Interviewer: The target is PTS lactose/cellobiose transporter subunit IIA from Entomoplasmatales.

Target sequence: MKEINFEEISFGIITYAGMAKSNALIAIKSAKEGKTIDANNLIAEAEQNIIEAEKQHMTIIQEEVQGTKHQIPVLFMHAEDQMMTAQMVIELAKEFIELYDKLLAKKVLD

Starting minibinder: SVFRKAARNMRYIERALDRVGKLTPGERALVEAGIREHEAAARFVAGLDVLSPEVRRGFVAQLRGHARIWRLLLRRDQ

Backbone model:
């Protein structure tokens, strides 16, 4: 079993979470502009980036199930926070996309 | 569900707090800024009518939970 490099794992999580947040924020902008297909594609990409971030986190949990207890750096706690906030941004973006879609549909009917 | 995974991850960090070493001044500043940001985000999300009440409450709980864990860390570092 190789030693866990918390710095590499933490930076990996931060990177994927950052990409997911960027995808989700751009998706909101796309939905506001009426580009619903582009917005949904960006949400799918954001969700794939969250999956990659979660895989990095699960590496730590799985190793501790095998009995290894690690010292936890603050960088890893920060990375976990970034992953959580990225998930939240994705869910908010989905709600905004739905809202803009309803607003555009109402505008067409009027 | 996003809340289930988030709760699992938060429980892991909370159980592992005794395995976090002494904070450097830079790390302490990061923790303090994180607390402020999470609490501000919780207040913002609490007022978001676009979210269903259940989803809104779930995110607020997660943000406040993370801030509480960071506060516990600051207290143990004293």
């Amino acid at each position: 079993m190789k030693e866990i490099n918390f710095e590499e794992i933490s930076f990996g999580i931060i990177t994927y979470a950052g990409m997911a947040k960027s995808n989700a924020l751009i998706a909101i902008k796309s939905a506001k502009e009426g580009k619903t297909i582009d917005a949904n594609n960006l949400i799918a990409e954001a969700e794939q980036n969250i999956i990659e971030a979660e895989k990095q986190h699960m590496t730590i949990i799985q190793e501790e199930v095998q009995g290894t207890k690690h010292q936890i750096p603050v960088l890893f706690m920060h990375a976990e926070d970034q992953m959580m906030t990225a998930q939240m941004v994705i869910e908010l973006a989905k709600e905004f996309i739905e809202l803009y879609d309803k607003l555009l549909a109402k505008k067409v009917l009027d | 569900s996003v809340f289930r995974k988030a709760a699992r991850n938060m429980r892991y960090i909370e159980r592992a707090l005794d395995r976090v070493g002494k904070l450097t001044p830079g790390e302490r500043a990061l923790v303090e800024a994180g607390i402020r940001e999470h609490e501000a985000a919780a207040r913002f999300v609490a007022g978001l009518d676009v979210l269903s009440p259940e989803v809104r409450r779930g995110f607020v709980a997660q943000l406040r939970g993370h801030a509480r864990i960071w506060r516990l860390l600051l207290r143990r570092d004293q």

Designer: All structures and outcomes here come from comparing computed predictions, not from measurements.

Interviewer: The first trial changes binder phenylalanine 59 to alanine in helix 3, where the ring rests against target Met88 and Glu91. Would you expect that to help engagement?

Designer: Yes, it is predicted to help greatly, and Ala59 enters the parent sequence. It still touches Met88, while binder Val2 reaches target Glu91, Ala6 meets target Met84, and the Ser52 backbone hydrogen-bonds to target Glu95. Removing the ring may let the binder settle closer.

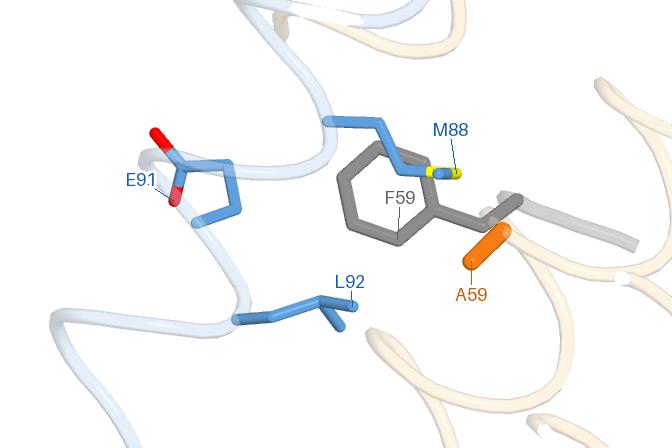
Phenylalanine 59 (gray) to alanine (orange), with target Met88, Glu91 and Leu92 in blue. These views use one predicted model apiece and draw its polar contacts as dashes; a bond that most other predictions lack is treated as absent in the text.

Interviewer: Binder Trp70, in helix 3, touches target Val74, Met77 and His78 and hydrogen-bonds to Asp81. Is the tryptophan 70 to leucine variant going to bind worse?

Designer: Yes, far worse in the prediction, so Trp70 stays. Leucine makes no lasting contact, probably because it lacks both the indole's reach and its hydrogen-bond donor.

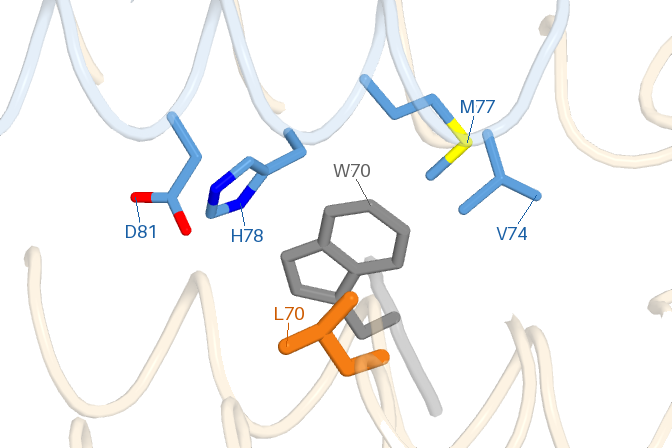
Tryptophan 70 to leucine, with target Val74, Met77, His78 and Asp81.

Interviewer: Binder Ala59 touches target Met88. Would the alanine 59 to lysine variant bind more weakly than the parent sequence, or more strongly?

Designer: Much more weakly, by prediction, so alanine remains. Lysine reaches target Met88 and Leu92, but binder Ser52 and Val55 lose contacts with target Glu95. Taken with phenylalanine, this suggests there is little room here.

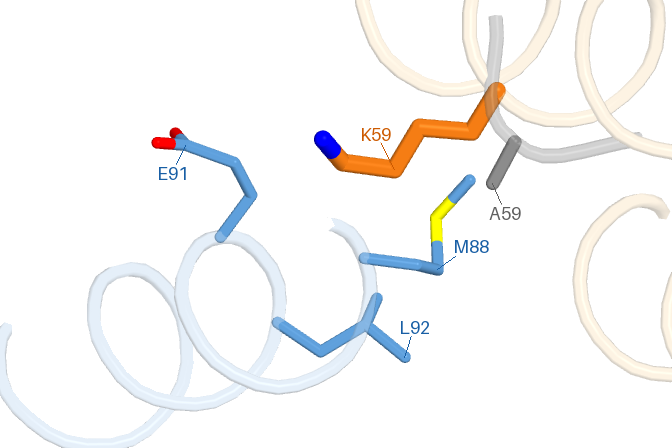
Alanine 59 to lysine, with target Met88, Glu91 and Leu92.

Interviewer: Val20, in a binder loop, sits against target Ile72. Would valine 20 to leucine make the binder better?

Designer: Probably not; it looks far worse, and valine stays. The variant cannot be placed reliably on the target, so there are no contacts to explain why.

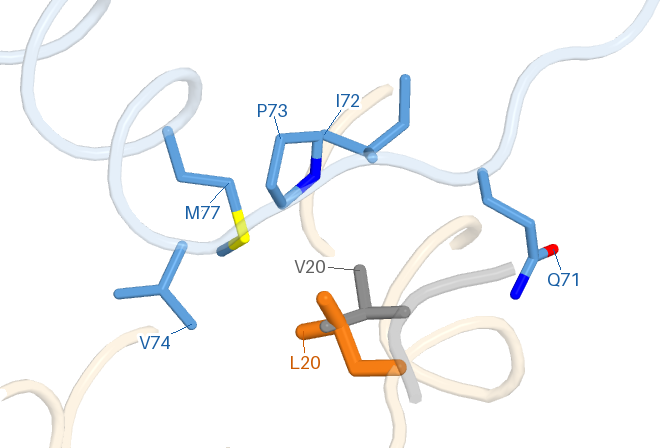
Valine 20 to leucine, with target Ile72, Val74 and Met77.

Interviewer: Binder His66, in helix 3, hydrogen-bonds to target Glu80 and touches Asp81 and Met84. Does histidine 66 to glutamine enhance binding?

Designer: Yes, it enhances predicted binding and joins the parent sequence. Glutamine keeps the Met84 contact and hydrogen-bonds to target Thr85 and to both the side chain and backbone of Asp81. Its flexible amide seems to fit these polar groups better than a rigid ring.

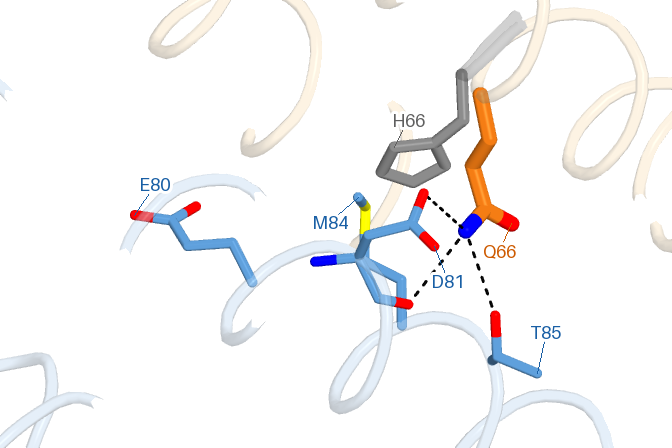
Histidine 66 to glutamine, with target Glu80, Asp81, Met84 and Thr85.

Interviewer: Binder Leu17, in helix 1, leans on target Met77. Would you expect leucine 17 to tryptophan to help engagement?

Designer: No, it is expected to hinder it, so leucine stays. Tryptophan finds no stable contact, and binder Asn9 loses its hydrogen bond to target Glu80, though Gly21 gains a backbone bond to target Ile72. The ring may be too bulky to lie against Met77.

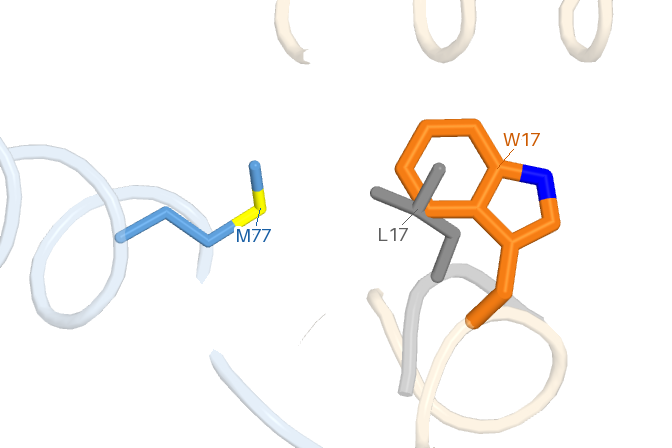
Leucine 17 to tryptophan, with target Met77.

Interviewer: Binder Arg19, in helix 1, forms a salt bridge with target Glu64, lies against the similarly charged Lys69, and hydrogen-bonds to the His70 and Ile72 backbones. Is the arginine 19 to glycine variant going to bind worse?

Designer: Yes, modelled binding is worse, and arginine is retained. Only the backbone bond to Ile72 survives. The side chain's contacts apparently outweigh any repulsion from Lys69, and glycine may also loosen the helix.

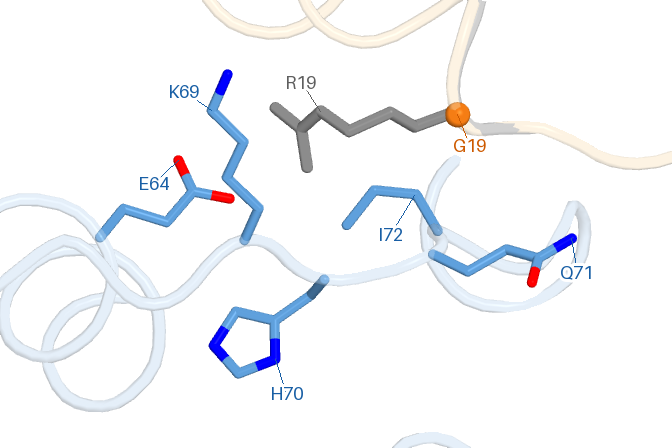
Arginine 19 to glycine, with target Glu64, Lys69, His70 and Ile72.

Interviewer: Binder His38, in helix 2, presses against target Asp81 and hydrogen-bonds to it. Would histidine 38 to asparagine make binding weaker or stronger?

Designer: Much weaker, as computed, so histidine stays. Asparagine keeps the hydrogen bond but loses the packing, and binder Gln66 loses its bond to the Asp81 backbone. The ring's shape probably matters along with its polarity.

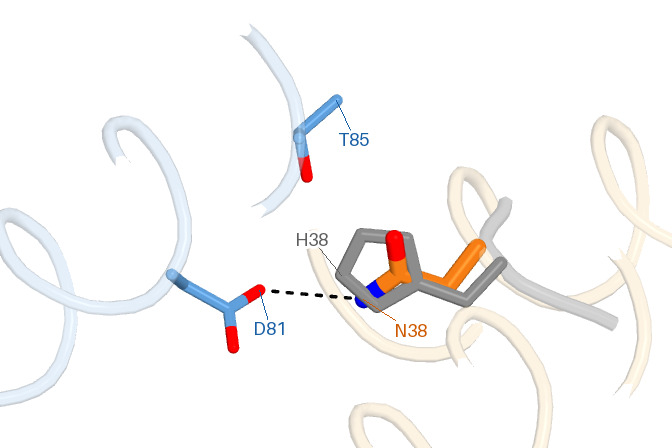
Histidine 38 to asparagine, with target Asp81 and Thr85.

Interviewer: Binder Asn9, in helix 1, hydrogen-bonds to target Glu80 and touches Met84. Would asparagine 9 to methionine make the binder better?

Designer: Probably, yes, and the substitution is carried forward. Methionine gives up that bond and rests against target His57 and Met84, while binder Lys5 gains a hydrogen bond to target Gln87. A longer nonpolar chain may fill this space better.

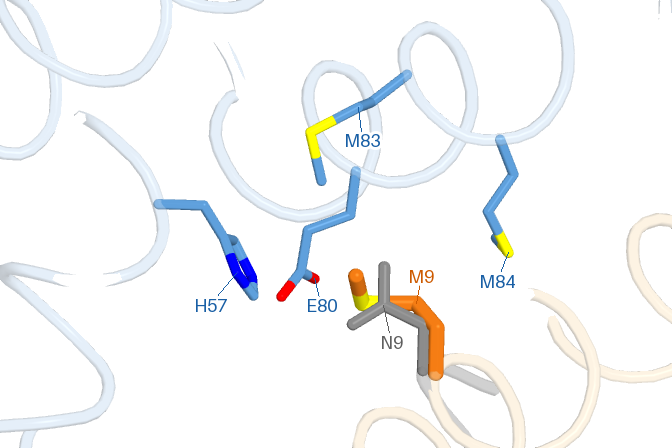
Asparagine 9 to methionine, with target His57, Glu80, Met83 and Met84.

Interviewer: In this parent sequence, binder Trp70 still contacts target Val74, Met77, His78 and Asp81. Does tryptophan 70 to leucine enhance binding now?

Designer: No, it sharply reduces predicted binding, and tryptophan stays. This time no reliable bound arrangement emerges. Binder Gln66 and Met9 apparently cannot make up for the missing indole.

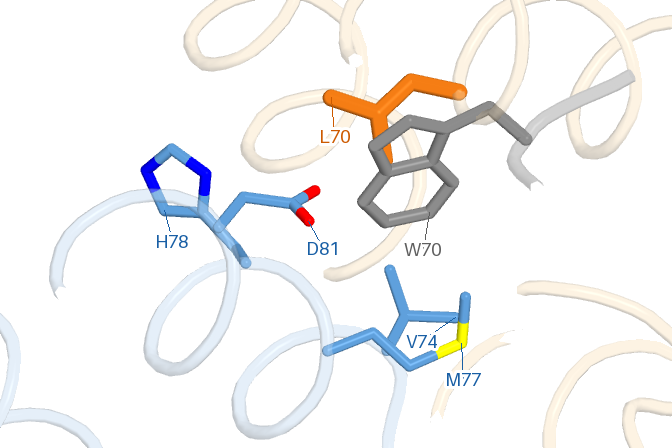
Tryptophan 70 to leucine, with target Val74, Met77, His78 and Asp81.

Interviewer: Binder Ala16, in helix 1, only grazes target Ile72. Would you expect alanine 16 to glutamine to help engagement?

Designer: No, predicted engagement seems unaffected, so alanine remains. Glutamine hydrogen-bonds to target Glu64, but the cost of shedding water and fixing a flexible chain may cancel the gain.

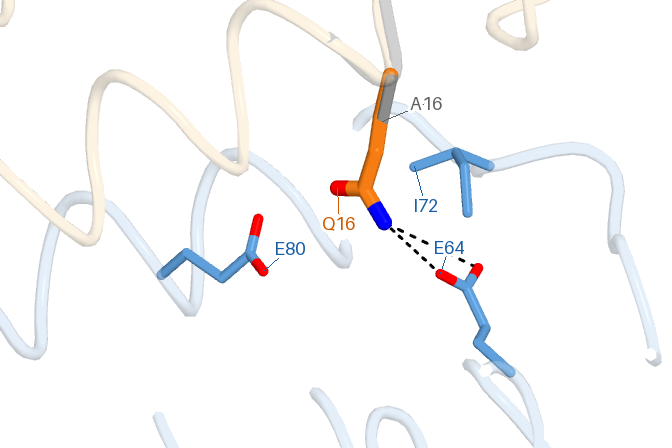
Alanine 16 to glutamine, with target Glu64, Ile72 and Glu80.

Interviewer: Binder Val31, in helix 2, brushes target Val74. Is the valine 31 to alanine variant going to bind worse?

Designer: No, about equally in the prediction, and the parent sequence stands. Alanine has no consistent contact. Binder Leu30 gains target His78 while Val20 loses target Met77, possibly an even trade.

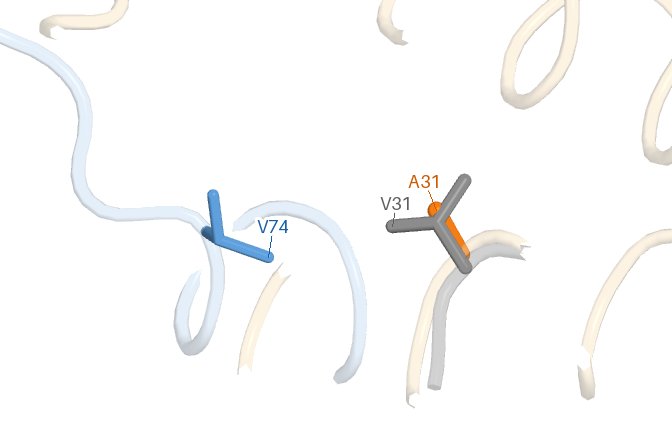
Valine 31 to alanine, with target Val74.

Interviewer: Binder Val45, also in helix 2, just reaches target Leu92. Would valine 45 to asparagine make binding weaker or stronger?

Designer: Probably neither; computed binding is roughly equal, and valine stays. Asparagine meets Leu92 just as lightly, so polarity seems to matter little here.

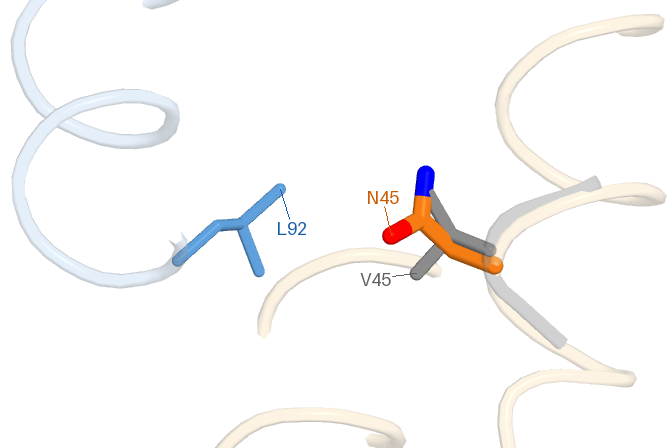
Valine 45 to asparagine, with target Leu92.

Interviewer: Binder Lys5, in helix 1, forms a salt bridge with target Glu54 and a hydrogen bond with Gln87. Would lysine 5 to glycine make the binder better?

Designer: Probably not; it looks unchanged, and lysine is kept. Glycine loses both interactions, which suggests they contribute little, perhaps because water competes for those groups.

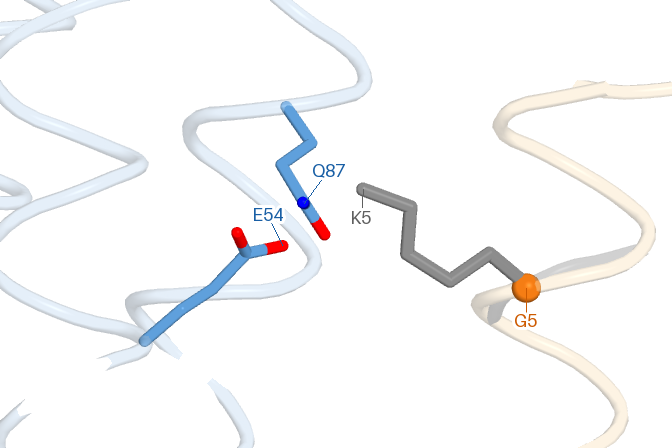
Lysine 5 to glycine, with target Glu54 and Gln87.

Interviewer: Binder Phe3, in helix 1, makes glancing contact with target Met88. Does phenylalanine 3 to lysine enhance binding?

Designer: No, it reduces modelled binding, so phenylalanine stays. Lysine finds no steady partner, and binder Lys5 loses its bond to target Gln87. These contacts hardly explain the result, since removing Lys5's side chain is tolerated.

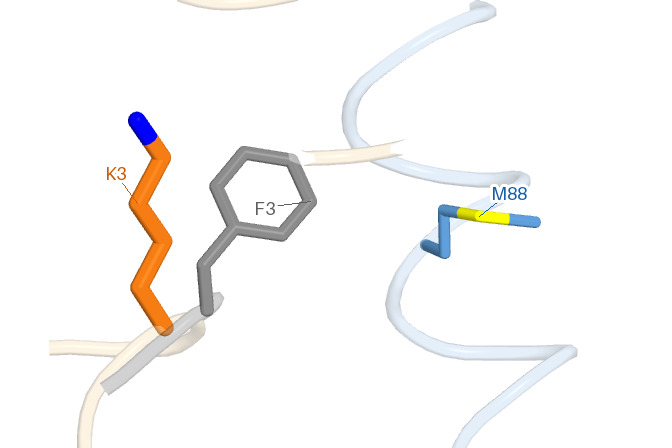
Phenylalanine 3 to lysine, with target Met88.

Interviewer: Binder Val55, in helix 3, lies against target Glu95. Would you expect valine 55 to asparagine to help engagement?

Designer: No, predicted engagement is about the same, and valine remains. Asparagine hydrogen-bonds to Glu95 and touches target Leu92, and nearby binder residues add contacts. These gains may only repay the cost of partly burying an amide.

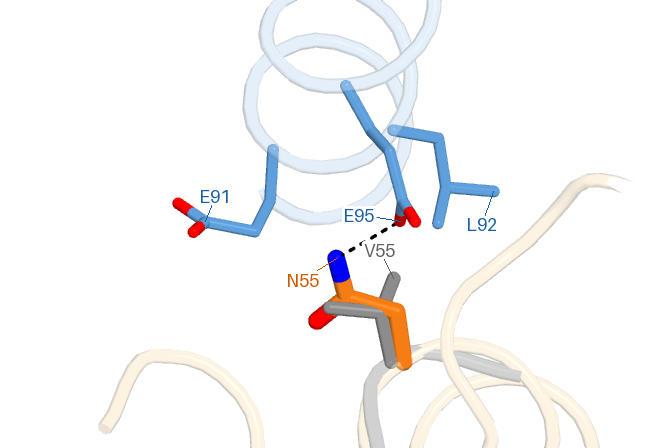
Valine 55 to asparagine, with target Glu91, Leu92 and Glu95.

Interviewer: Which design is best overall?

Designer: The one combining phenylalanine 59 to alanine, histidine 66 to glutamine and asparagine 9 to methionine, which is predicted to bind far better than the start.

Final sequence: SVFRKAARMMRYIERALDRVGKLTPGERALVEAGIREHEAAARFVAGLDVLSPEVRRGAVAQLRGQARIWRLLLRRDQ

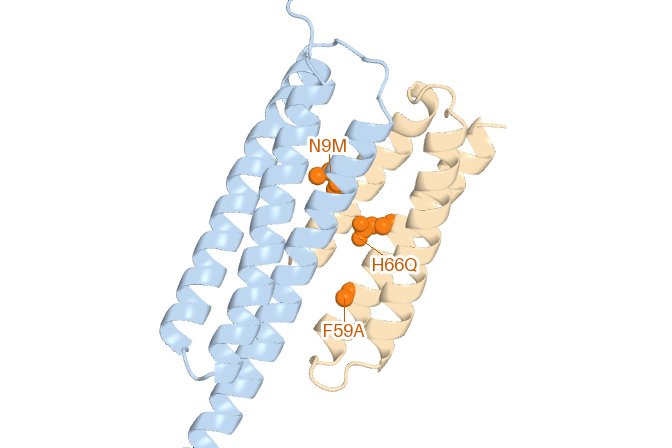
The final complex, with the target pale blue, the binder pale orange and the substituted side chains as orange spheres.

Interviewer: What does this target want from a binder?

Designer: The predictions favor hydrogen bonding combined with close packing around target Asp81. The binder supplies this with tryptophan at 70, which also covers target Val74, Met77 and His78, histidine at 38 and glutamine at 66. They also favor a small residue at 59 facing target Met88, methionine at 9 against target His57 and Met84, and arginine at 19 reaching target Glu64. Binder Leu17 and Val20 suit the nonpolar patch at target Ile72 and Met77, and binder Phe3 is worth keeping, though the reason is unclear.

They argue against enlarging binder positions 17, 20 and 59 or trimming 19, 38 and 70. The substitutions tried at 5, 16, 31, 45 and 55 make little difference, so an added hydrogen bond does not by itself promise better predicted binding.